A binder for this site on a Bacillus PqqD family protein faces a mixed chemical problem. The surface is mostly helical, with acidic side chains and lysines lying close to nonpolar ones. Covering nonpolar groups is generally rewarding, but taking water away from the charges beside them has a cost.

The target sequence: MLRILLNKDLLVYEENNEMILINMVKNKFYALDYMGTVIWKEIVREKNVKKIIEYICNEFNAEYQEVEDDILNFIFELKKAGVIKIA

The starting binder, an antibody Fv: VH: QVQLVQSGAEVKKPGSSVKVSCKASGGSISDYAISWVRQAPGQGLEYLGWIVPDPGVVKYNEKFKGRVTITADKSTSTAYMELSSLRSEDTAVYYCARAEGNTSYGHLGLDYWGQGTMVTVSS VL: DVVMTQSPLSLPVTLGQPASISCRSSQSLLGFNGDNSLYWFQQRPGQSPRRLIYKASNRASGVPDRFSGSGSGTDFTLKISRVEAEDVGVYYCMQSKLRPPTFGQGTKLEIK

The predicted pose of the binder on its target:
Amino acid sequence: MLRILLNKDLLVYEENNEMILINMVKNKFYALDYMGTVIWKEIVREKNVKKIIEYICNEFNAEYQEVEDDILNFIFELKKAGVIKIA
Amino acid sequence: QVQLVQSGAEVKKPGSSVKVSCKASGGSISDYAISWVRQAPGQGLEYLGWIVPDPGVVKYNEKFKGRVTITADKSTSTAYMELSSLRSEDTAVYYCARAEGNTSYGHLGLDYWGQGTMVTVSS
Amino acid sequence: DVVMTQSPLSLPVTLGQPASISCRSSQSLLGFNGDNSLYWFQQRPGQSPRRLIYKASNRASGVPDRFSGSGSGTDFTLKISRVEAEDVGVYYCMQSKLRPPTFGQGTKLEIK
Repeated sequence: MLRILLNKDLLVYEENNEMILINMVKNKFYALDYMGTVIWKEIVREKNVKKIIEYICNEFNAEYQEVEDDILNFIFELKKAGVIKIA
Repeated sequence: QVQLVQSGAEVKKPGSSVKVSCKASGGSISDYAISWVRQAPGQGLEYLGWIVPDPGVVKYNEKFKGRVTITADKSTSTAYMELSSLRSEDTAVYYCARAEGNTSYGHLGLDYWGQGTMVTVSS
Repeated sequence: DVVMTQSPLSLPVTLGQPASISCRSSQSLLGFNGDNSLYWFQQRPGQSPRRLIYKASNRASGVPDRFSGSGSGTDFTLKISRVEAEDVGVYYCMQSKLRPPTFGQGTKLEIK
């Protein structure tokens, strides 16, 4: 069961349903469009990856397999950017 | 530049197993999807499955589930694909492929391809 | 499984002329996020495949701008604006919306 750990040194700037995540330690920025912002907000609320996928499936009436692939890709990109860790 | 180097060609008898290796040269595989795709002689491409070594997520094409096992060794930057109960129709070139860093399409990892490994199944 | 159908299967082209390859899927590839999970690959003679286009219309890094992809839903097209000798090979479309990812049967591009 995959769980997400948030980087404690993030600054978050949100405007017009989009975000910039700033890793203060590494001085790096990661921009999120509308959909990325929706997913990020669910990540902050729910750390269990399976439950995040289920939430997005229900919210967008989408197939689990499709959402799983997109969510895994997104969280792996965030992990590589130093925004999160995955346990 | 990352290069994927696969193990050499193999000739196998029906009913046996084959394990193909895929080693990343000049880079790591830990944070990247590594996919396995095969190509029978004169035929198109067929997807087998993929792995992300850290944190160890693996997915299979259901056609091969039960016969294919995909693993990775992070310490040697090597992915493996093992296919059991070989039949003549499993004769193919087997490719591994890795994602390019921050690719926007995700975890399929088909950006950089290994050179291919010919597996021939004959009696 | 989602069936991917390419046409033509053989495409002879004069150097410097445009080329166009069609790919049709048995199901819509348009995802919940508005992206089409459709990809194009090139396999030169004796070589491994190489990704050209991801999500229907985006060129992969290092791919010349003479390659372009278009389409949505079930109908997709790969275009080469001016064919060069190095473009000889087999071109495959692939979908990844539903497991397993599946490929078209390939289009062999050759210089006439």

HC and LC mark the binder's heavy and light chains, each numbered sequentially, and residues without a chain label belong to the target. All structures and binding outcomes here are computational estimates, with no measurement behind them.

HC His107, in CDR-H3, rests against Asp69 and hydrogen-bonds to it. What does the swap HC H107F do?

Prediction: Computed binding goes up, and this candidate becomes the current lead. The phenyl ring loses the hydrogen bond but lies against Asp69, Leu72, Asn73 and Phe76, while HC Trp50 also reaches Leu72. The broader packing probably outweighs the polar contact given up.

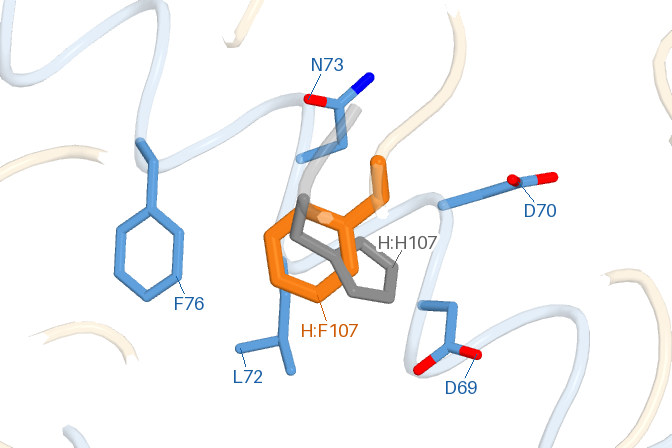
HC H107F near Asp69, Leu72, Asn73 and Phe76, with the old side chain gray, the new one orange and target residues blue. The close-ups each come from a single predicted structure, whose polar contacts are dashed; the text follows the consensus of the predictions, so the two can differ.

HC Val52 touches Phe76, HC Phe107 has the contacts just described, and LC Asn33 hydrogen-bonds to Asp70. How do HC V52I, HC F107H and LC N33R fare together?

Prediction: The set is predicted to improve binding and is carried forward. LC Arg33 forms a salt bridge with Asp70, HC Ile52 stays on Phe76, and the restored histidine touches only Asp69 and Asn73. The new charge pair is a plausible contributor, though its effect is not isolated.

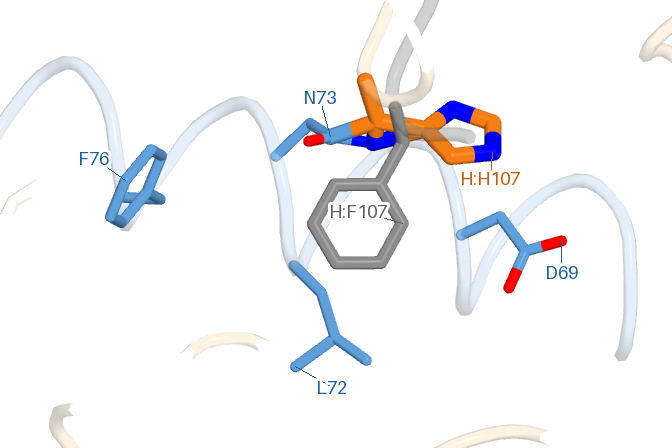
HC F107H beside Asp69, Leu72, Asn73 and Phe76.

HC Lys59 pairs with Glu68. In CDR-L1, LC Phe32 nestles among Met35, Ile56, Ala62, Glu66, Val67 and Asp70. What follows from HC K59H with LC F32I?

Prediction: Computed binding goes down, so the current lead stands. The histidine has no lasting contact, and the binder shifts, with the isoleucine reaching Phe60 but leaving Ile56, Ala62 and Glu66. Either the lost salt bridge or the altered fit could be responsible.

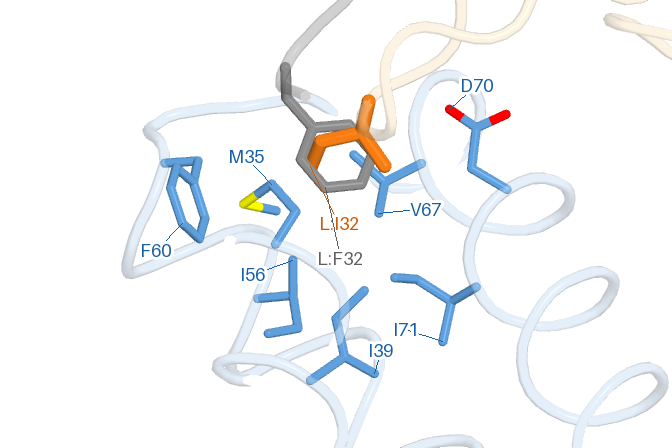
LC F32I among Met35, Ile56, Phe60, Val67 and Asp70.

HC Asp31 and HC Asp54 both form salt bridges with Lys79. What happens with HC D31E and HC D54T?

Prediction: The pair is computed to be unfavorable and is dropped. The glutamate lies against Lys80, and the threonine only grazes Phe76 and Lys79. Leaving Lys79 without an acidic partner is the likely cost.

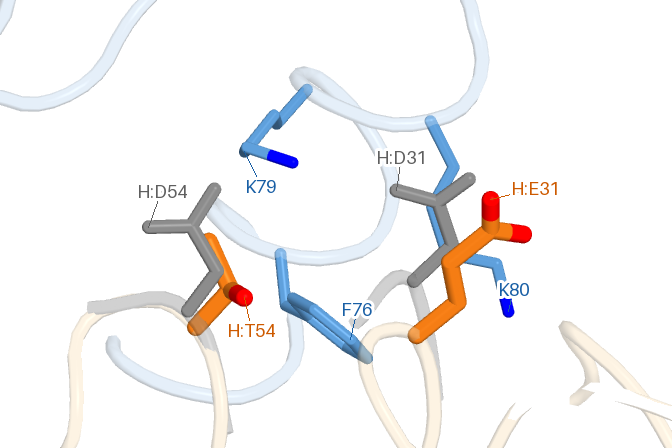
HC D31E and HC D54T with Phe76, Lys79 and Lys80.

LC Gly31 brushes Glu66, LC Phe32 fills its pocket, and LC Arg99 touches Gln65 while bridging to Glu68 and Asp69. What of LC G31T, LC F32L and LC R99Y?

Prediction: Predicted affinity decreases sharply, and the candidate is set aside. The binder cannot be placed reliably, so no new contacts can be assigned. Removing the pocket's aromatic ring along with a well-paired charge may undo too much of the interface.

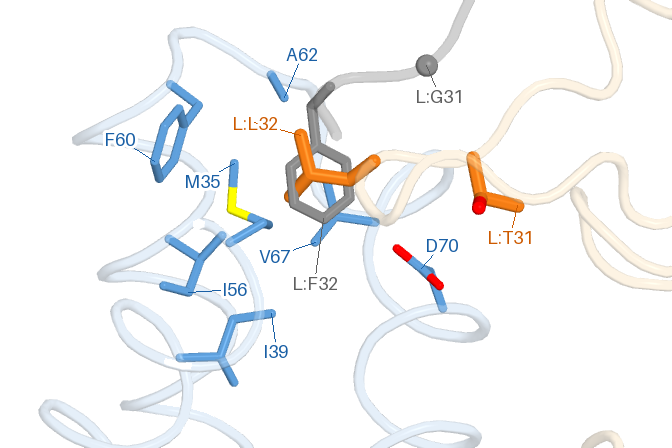
LC F32L and LC G31T, drawn with Met35, Ile56, Phe60, Val67 and Asp70.

HC Asp54 pairs with Lys79, HC His107 touches Asp69 and Asn73, and LC Ala60 has no regular target contact. Where do HC D54E, HC H107I and LC A60D lead?

Prediction: Computed binding is about the same, and the current lead stays. The glutamate scarcely reaches Lys79, though HC Asp31 still pairs with it. The isoleucine meets Leu72 and Asn73, and LC Asp60 remains unengaged. New CDR-H3 hydrogen bonds to Asn73 and Glu77 may offset the lost bridge.

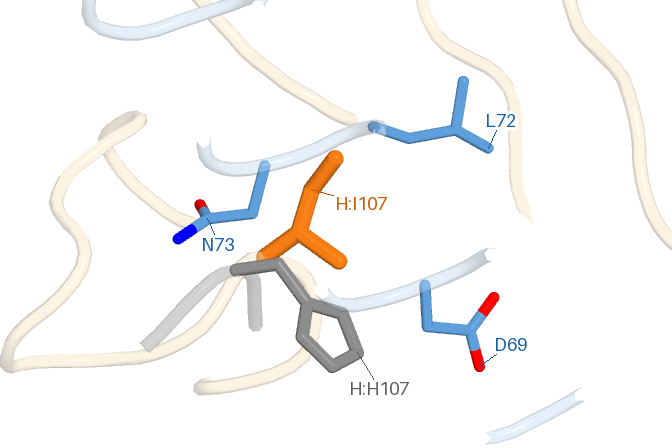
HC H107I beside Asp69, Leu72 and Asn73.

HC Tyr32 leans on Lys80, and LC Gly31 lies at the edge of Glu66. How does a candidate with HC Y32R and LC G31E compare?

Prediction: These swaps are predicted to impair binding and are not kept. The arginine sits close to Lys80, and the glutamate close to Glu66 and Asp70. Repulsion between like charges, at either site or both, probably outweighs the contacts gained elsewhere.

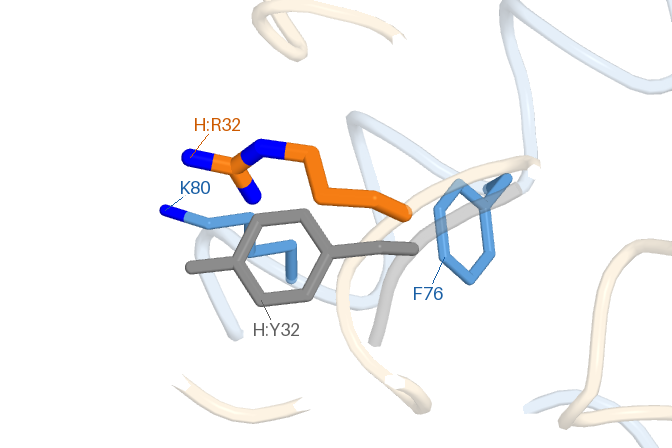
HC Y32R near Phe76 and Lys80.

In CDR-H2, HC Trp50 touches Leu72, and HC Pro55 touches Leu2 and Ile86. What is the effect of HC W50Y with HC P55L?

Prediction: Predicted affinity increases, making this the current lead. The tyrosine contacts Asp69 and hydrogen-bonds to it, while the leucine settles against Ile75, Phe76 and Ile86. HC Asp31 also gains a backbone hydrogen bond to Lys80. A hydroxyl suits a carboxylate and leucine suits a nonpolar patch, so either swap or both may help.

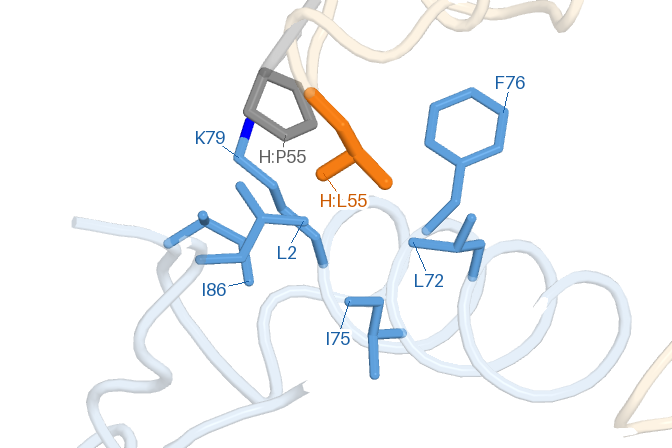
HC P55L among Leu2, Ile75, Phe76 and Ile86.

HC Tyr50 now bonds to Asp69, and HC Gly106 just reaches Asn73. What comes of HC Y50N and HC G106H?

Prediction: Computed binding goes down, and neither swap is retained. The asparagine finds no stable partner, and the histidine only skims Asp70 and Asn73. Asparagine is probably too short to stand in for tyrosine, although the histidine may also contribute.

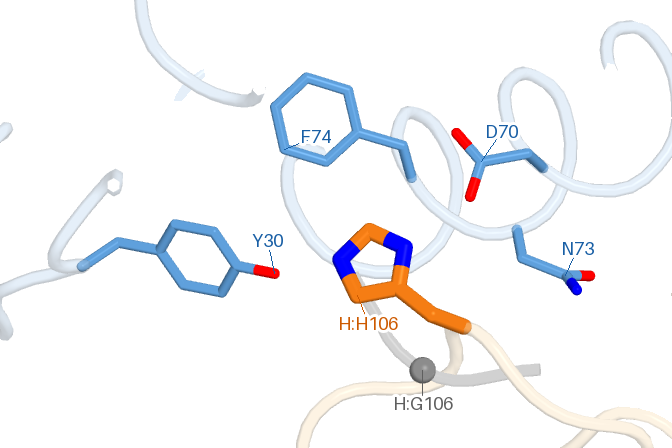
HC G106H with Tyr30, Asp70, Asn73 and Phe74.

HC Asp31 has its backbone hydrogen bond to Lys80, and LC Phe32 occupies the pocket by Met35 and Val67. What do HC D31R and LC F32Y change?

Prediction: Predicted affinity holds roughly level, leaving the current lead in place. The arginine keeps the backbone bond and rests on Lys80. The tyrosine preserves the pocket contacts, adds Phe60 and hydrogen-bonds to Asp70, suggesting that either aromatic ring fits.

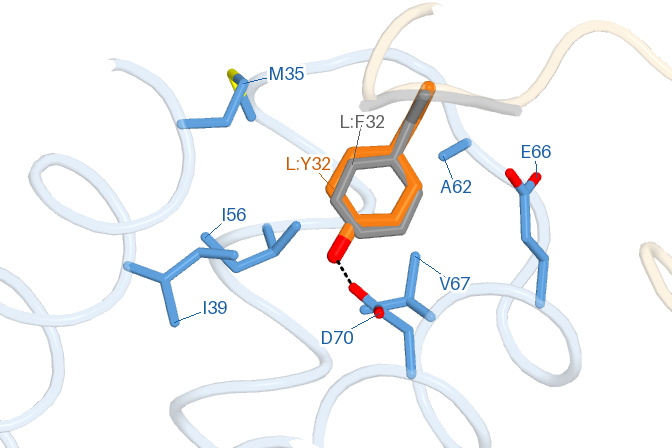
LC F32Y among Met35, Ile56, Glu66, Val67 and Asp70.

LC Lys97, in CDR-L3, lies against Glu66. How does LC K97R perform?

Prediction: The swap is computed to be about neutral and is not adopted. Arginine adds a salt bridge to Glu66, but the cost of shedding water may cancel the attraction.

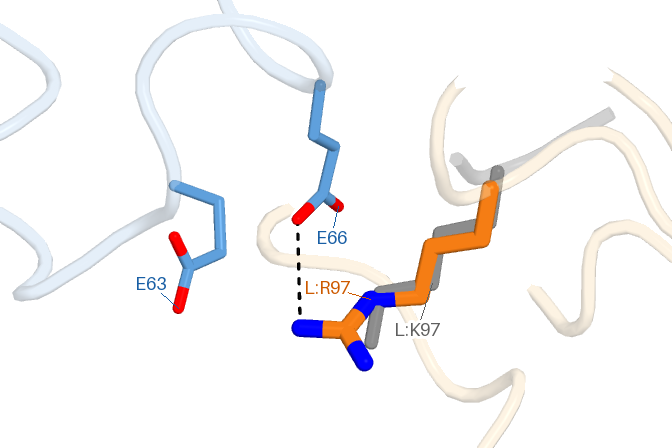
LC K97R beside Glu63 and Glu66.

HC Ser104 lightly touches Phe74 and Glu77, as HC Gly106 does Asn73. What results from HC S104K and HC G106V?

Prediction: Computed binding hardly moves, and the current lead remains. The lysine brushes Ala31, and the valine brushes Asn73 and Glu77. Both seem too peripheral to matter much.

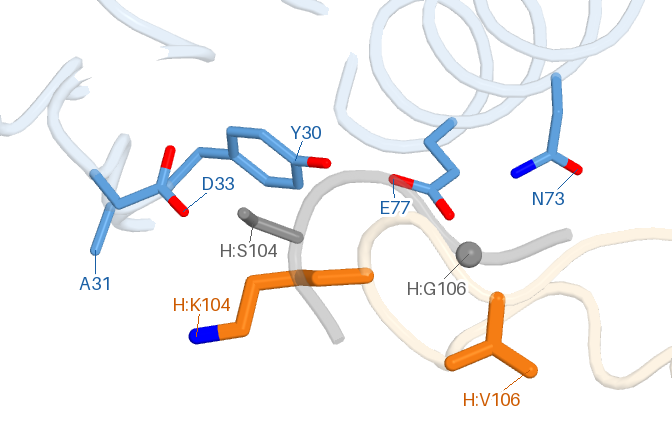
HC S104K and HC G106V with Ala31, Asp33, Asn73 and Glu77.

HC Ser104 borders Phe74 and Glu77, and HC His107 rests on Asp69. What about HC S104Y with HC H107Y?

Prediction: Predicted affinity is essentially unchanged, so neither is carried forward. HC Tyr104 lies against Phe74, while HC Tyr107 touches Asp69 and Asn73 and hydrogen-bonds to the former. The contacts do not explain why these additions bring no gain.

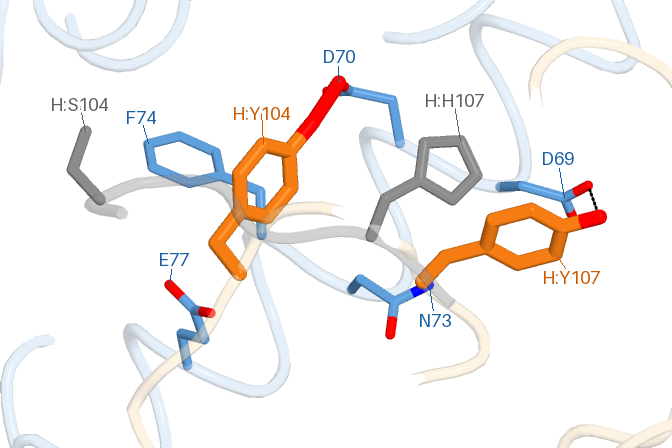
HC S104Y and HC H107Y near Asp69, Asn73 and Phe74, with the old binder overlaid on the new pose.

HC Tyr32 now only grazes Phe76, and HC Tyr105 skims Asp70 and Asn73. How do HC Y32H and HC Y105S turn out?

Prediction: Computed binding stays about level, and the current lead is kept. The histidine still grazes Phe76, and the serine has no consistent contact. Neither tyrosine appears to carry much of the interface.

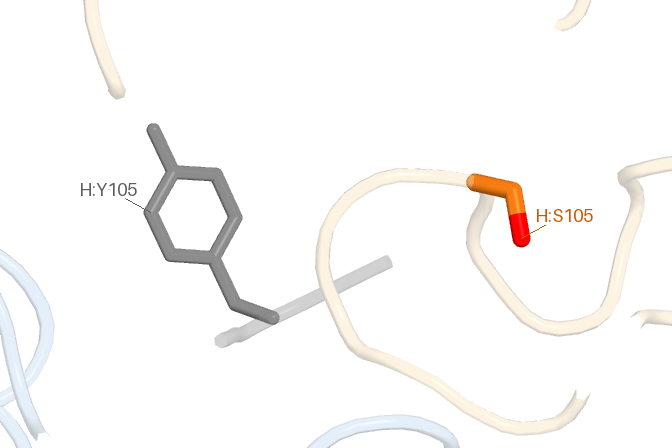
HC Y105S, with the old binder overlaid on the new pose and no target residue near enough to draw.

HC Leu55 covers Ile75, Phe76 and Ile86, and LC Lys97 touches Glu66. What happens with HC L55G and LC K97Y?

Prediction: This candidate is predicted to impair binding and is dropped. The tyrosine still touches Glu66, but glycine makes only faint contact with Leu2 and Phe76. Lost nonpolar packing is the likelier cause, and a renewed salt bridge from HC Asp31 to Lys79 does not appear to compensate.

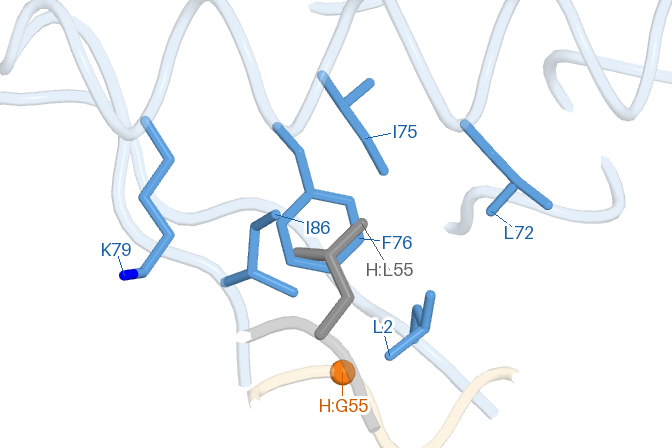
HC L55G with Leu2, Ile75, Phe76 and Ile86.

LC Phe32 contacts Met35, Ile56, Ala62, Glu66, Val67 and Asp70, with a backbone hydrogen bond to Glu66. What does LC F32N do alone?

Prediction: Computed binding goes down steeply, and the current lead stands. Asparagine merely brushes Phe60, Ala62 and Glu66, and neighboring LC Arg33 loses its packing against Asp70. A small polar amide presumably cannot fill this largely nonpolar pocket.

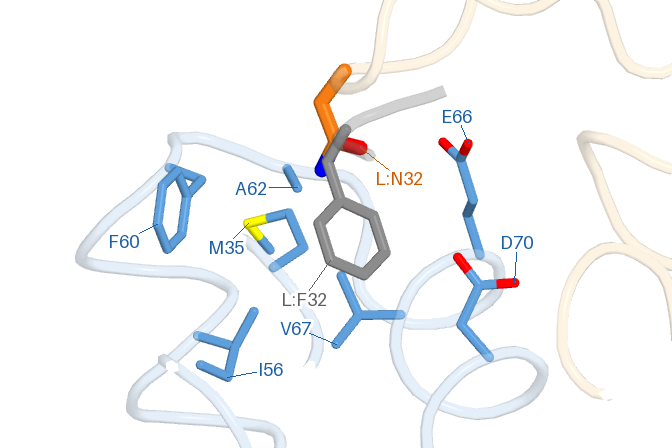
LC F32N among Met35, Ile56, Phe60, Ala62 and Glu66.

HC Tyr32 and HC Gly106 make glancing contact with Phe76 and Asn73, respectively. What follows from HC Y32M and HC G106Q?

Prediction: Predicted affinity shows little change, and the swaps are not kept. Methionine grazes Phe76, and glutamine grazes Asp70 and Asn73, consistent with both lying at the rim of the interface.

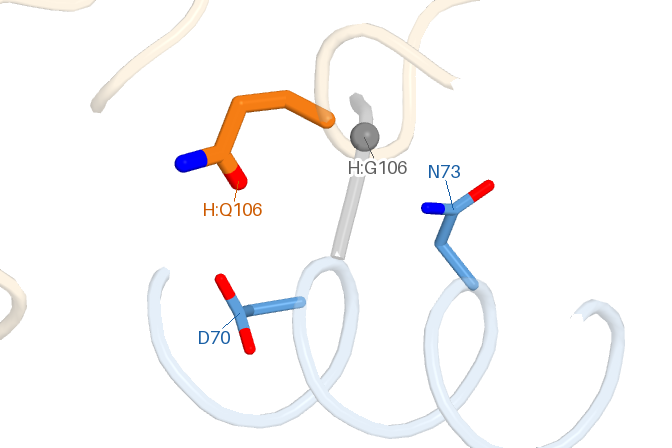
HC G106Q beside Asp70 and Asn73.

The best design overall carries HC W50Y, HC V52I, HC P55L and LC N33R. Its computed binding is far better than that of the starting binder, and its interface is modelled with confidence.

Its sequence: VH: QVQLVQSGAEVKKPGSSVKVSCKASGGSISDYAISWVRQAPGQGLEYLGYIIPDLGVVKYNEKFKGRVTITADKSTSTAYMELSSLRSEDTAVYYCARAEGNTSYGHLGLDYWGQGTMVTVSS VL: DVVMTQSPLSLPVTLGQPASISCRSSQSLLGFRGDNSLYWFQQRPGQSPRRLIYKASNRASGVPDRFSGSGSGTDFTLKISRVEAEDVGVYYCMQSKLRPPTFGQGTKLEIK

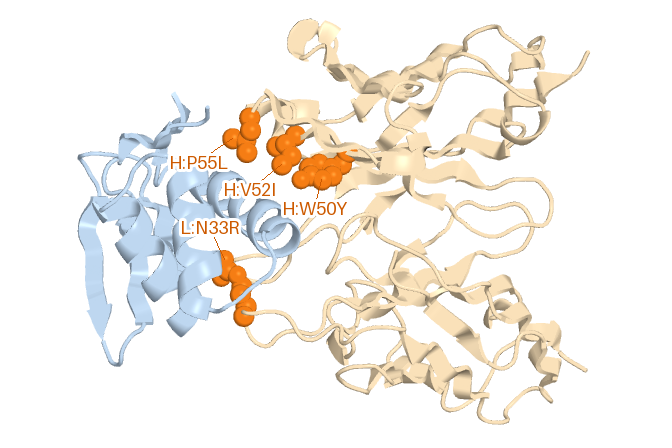
The whole final complex, with the target pale blue, the binder pale orange and side chains that differ from the start as orange spheres.

The predictions most clearly favor an aromatic ring at LC position 32, phenylalanine or apparently tyrosine, in the pocket lined by Met35, Ile56, Ala62 and Val67. They also favor nonpolar cover for Leu72, Ile75, Phe76 and Ile86, supplied by HC Ile52, HC Leu55 and HC Val57. Phenylalanine at HC position 107 reaches that patch too and is computed to be favorable in the starting binder, though the best design has histidine.

Around this packing, the favored designs give the target's charges suitable partners: LC Arg33 for Asp70, LC Arg99 for Glu68 and Asp69, HC Lys59 for Glu68, a hydrogen bond from HC Tyr50 for Asp69, and an acid such as HC Asp54 for Lys79. Those roles are inferred from combined swaps, so their separate worth is uncertain.

The predictions argue against a small polar residue in the aromatic pocket and, less directly, against an aliphatic one there, short side chains at HC positions 50 and 55, and like charges held close to Lys80, Glu66 or Asp70. HC positions 104 to 106 appear to accept varied side chains, with little predicted gain from changing them.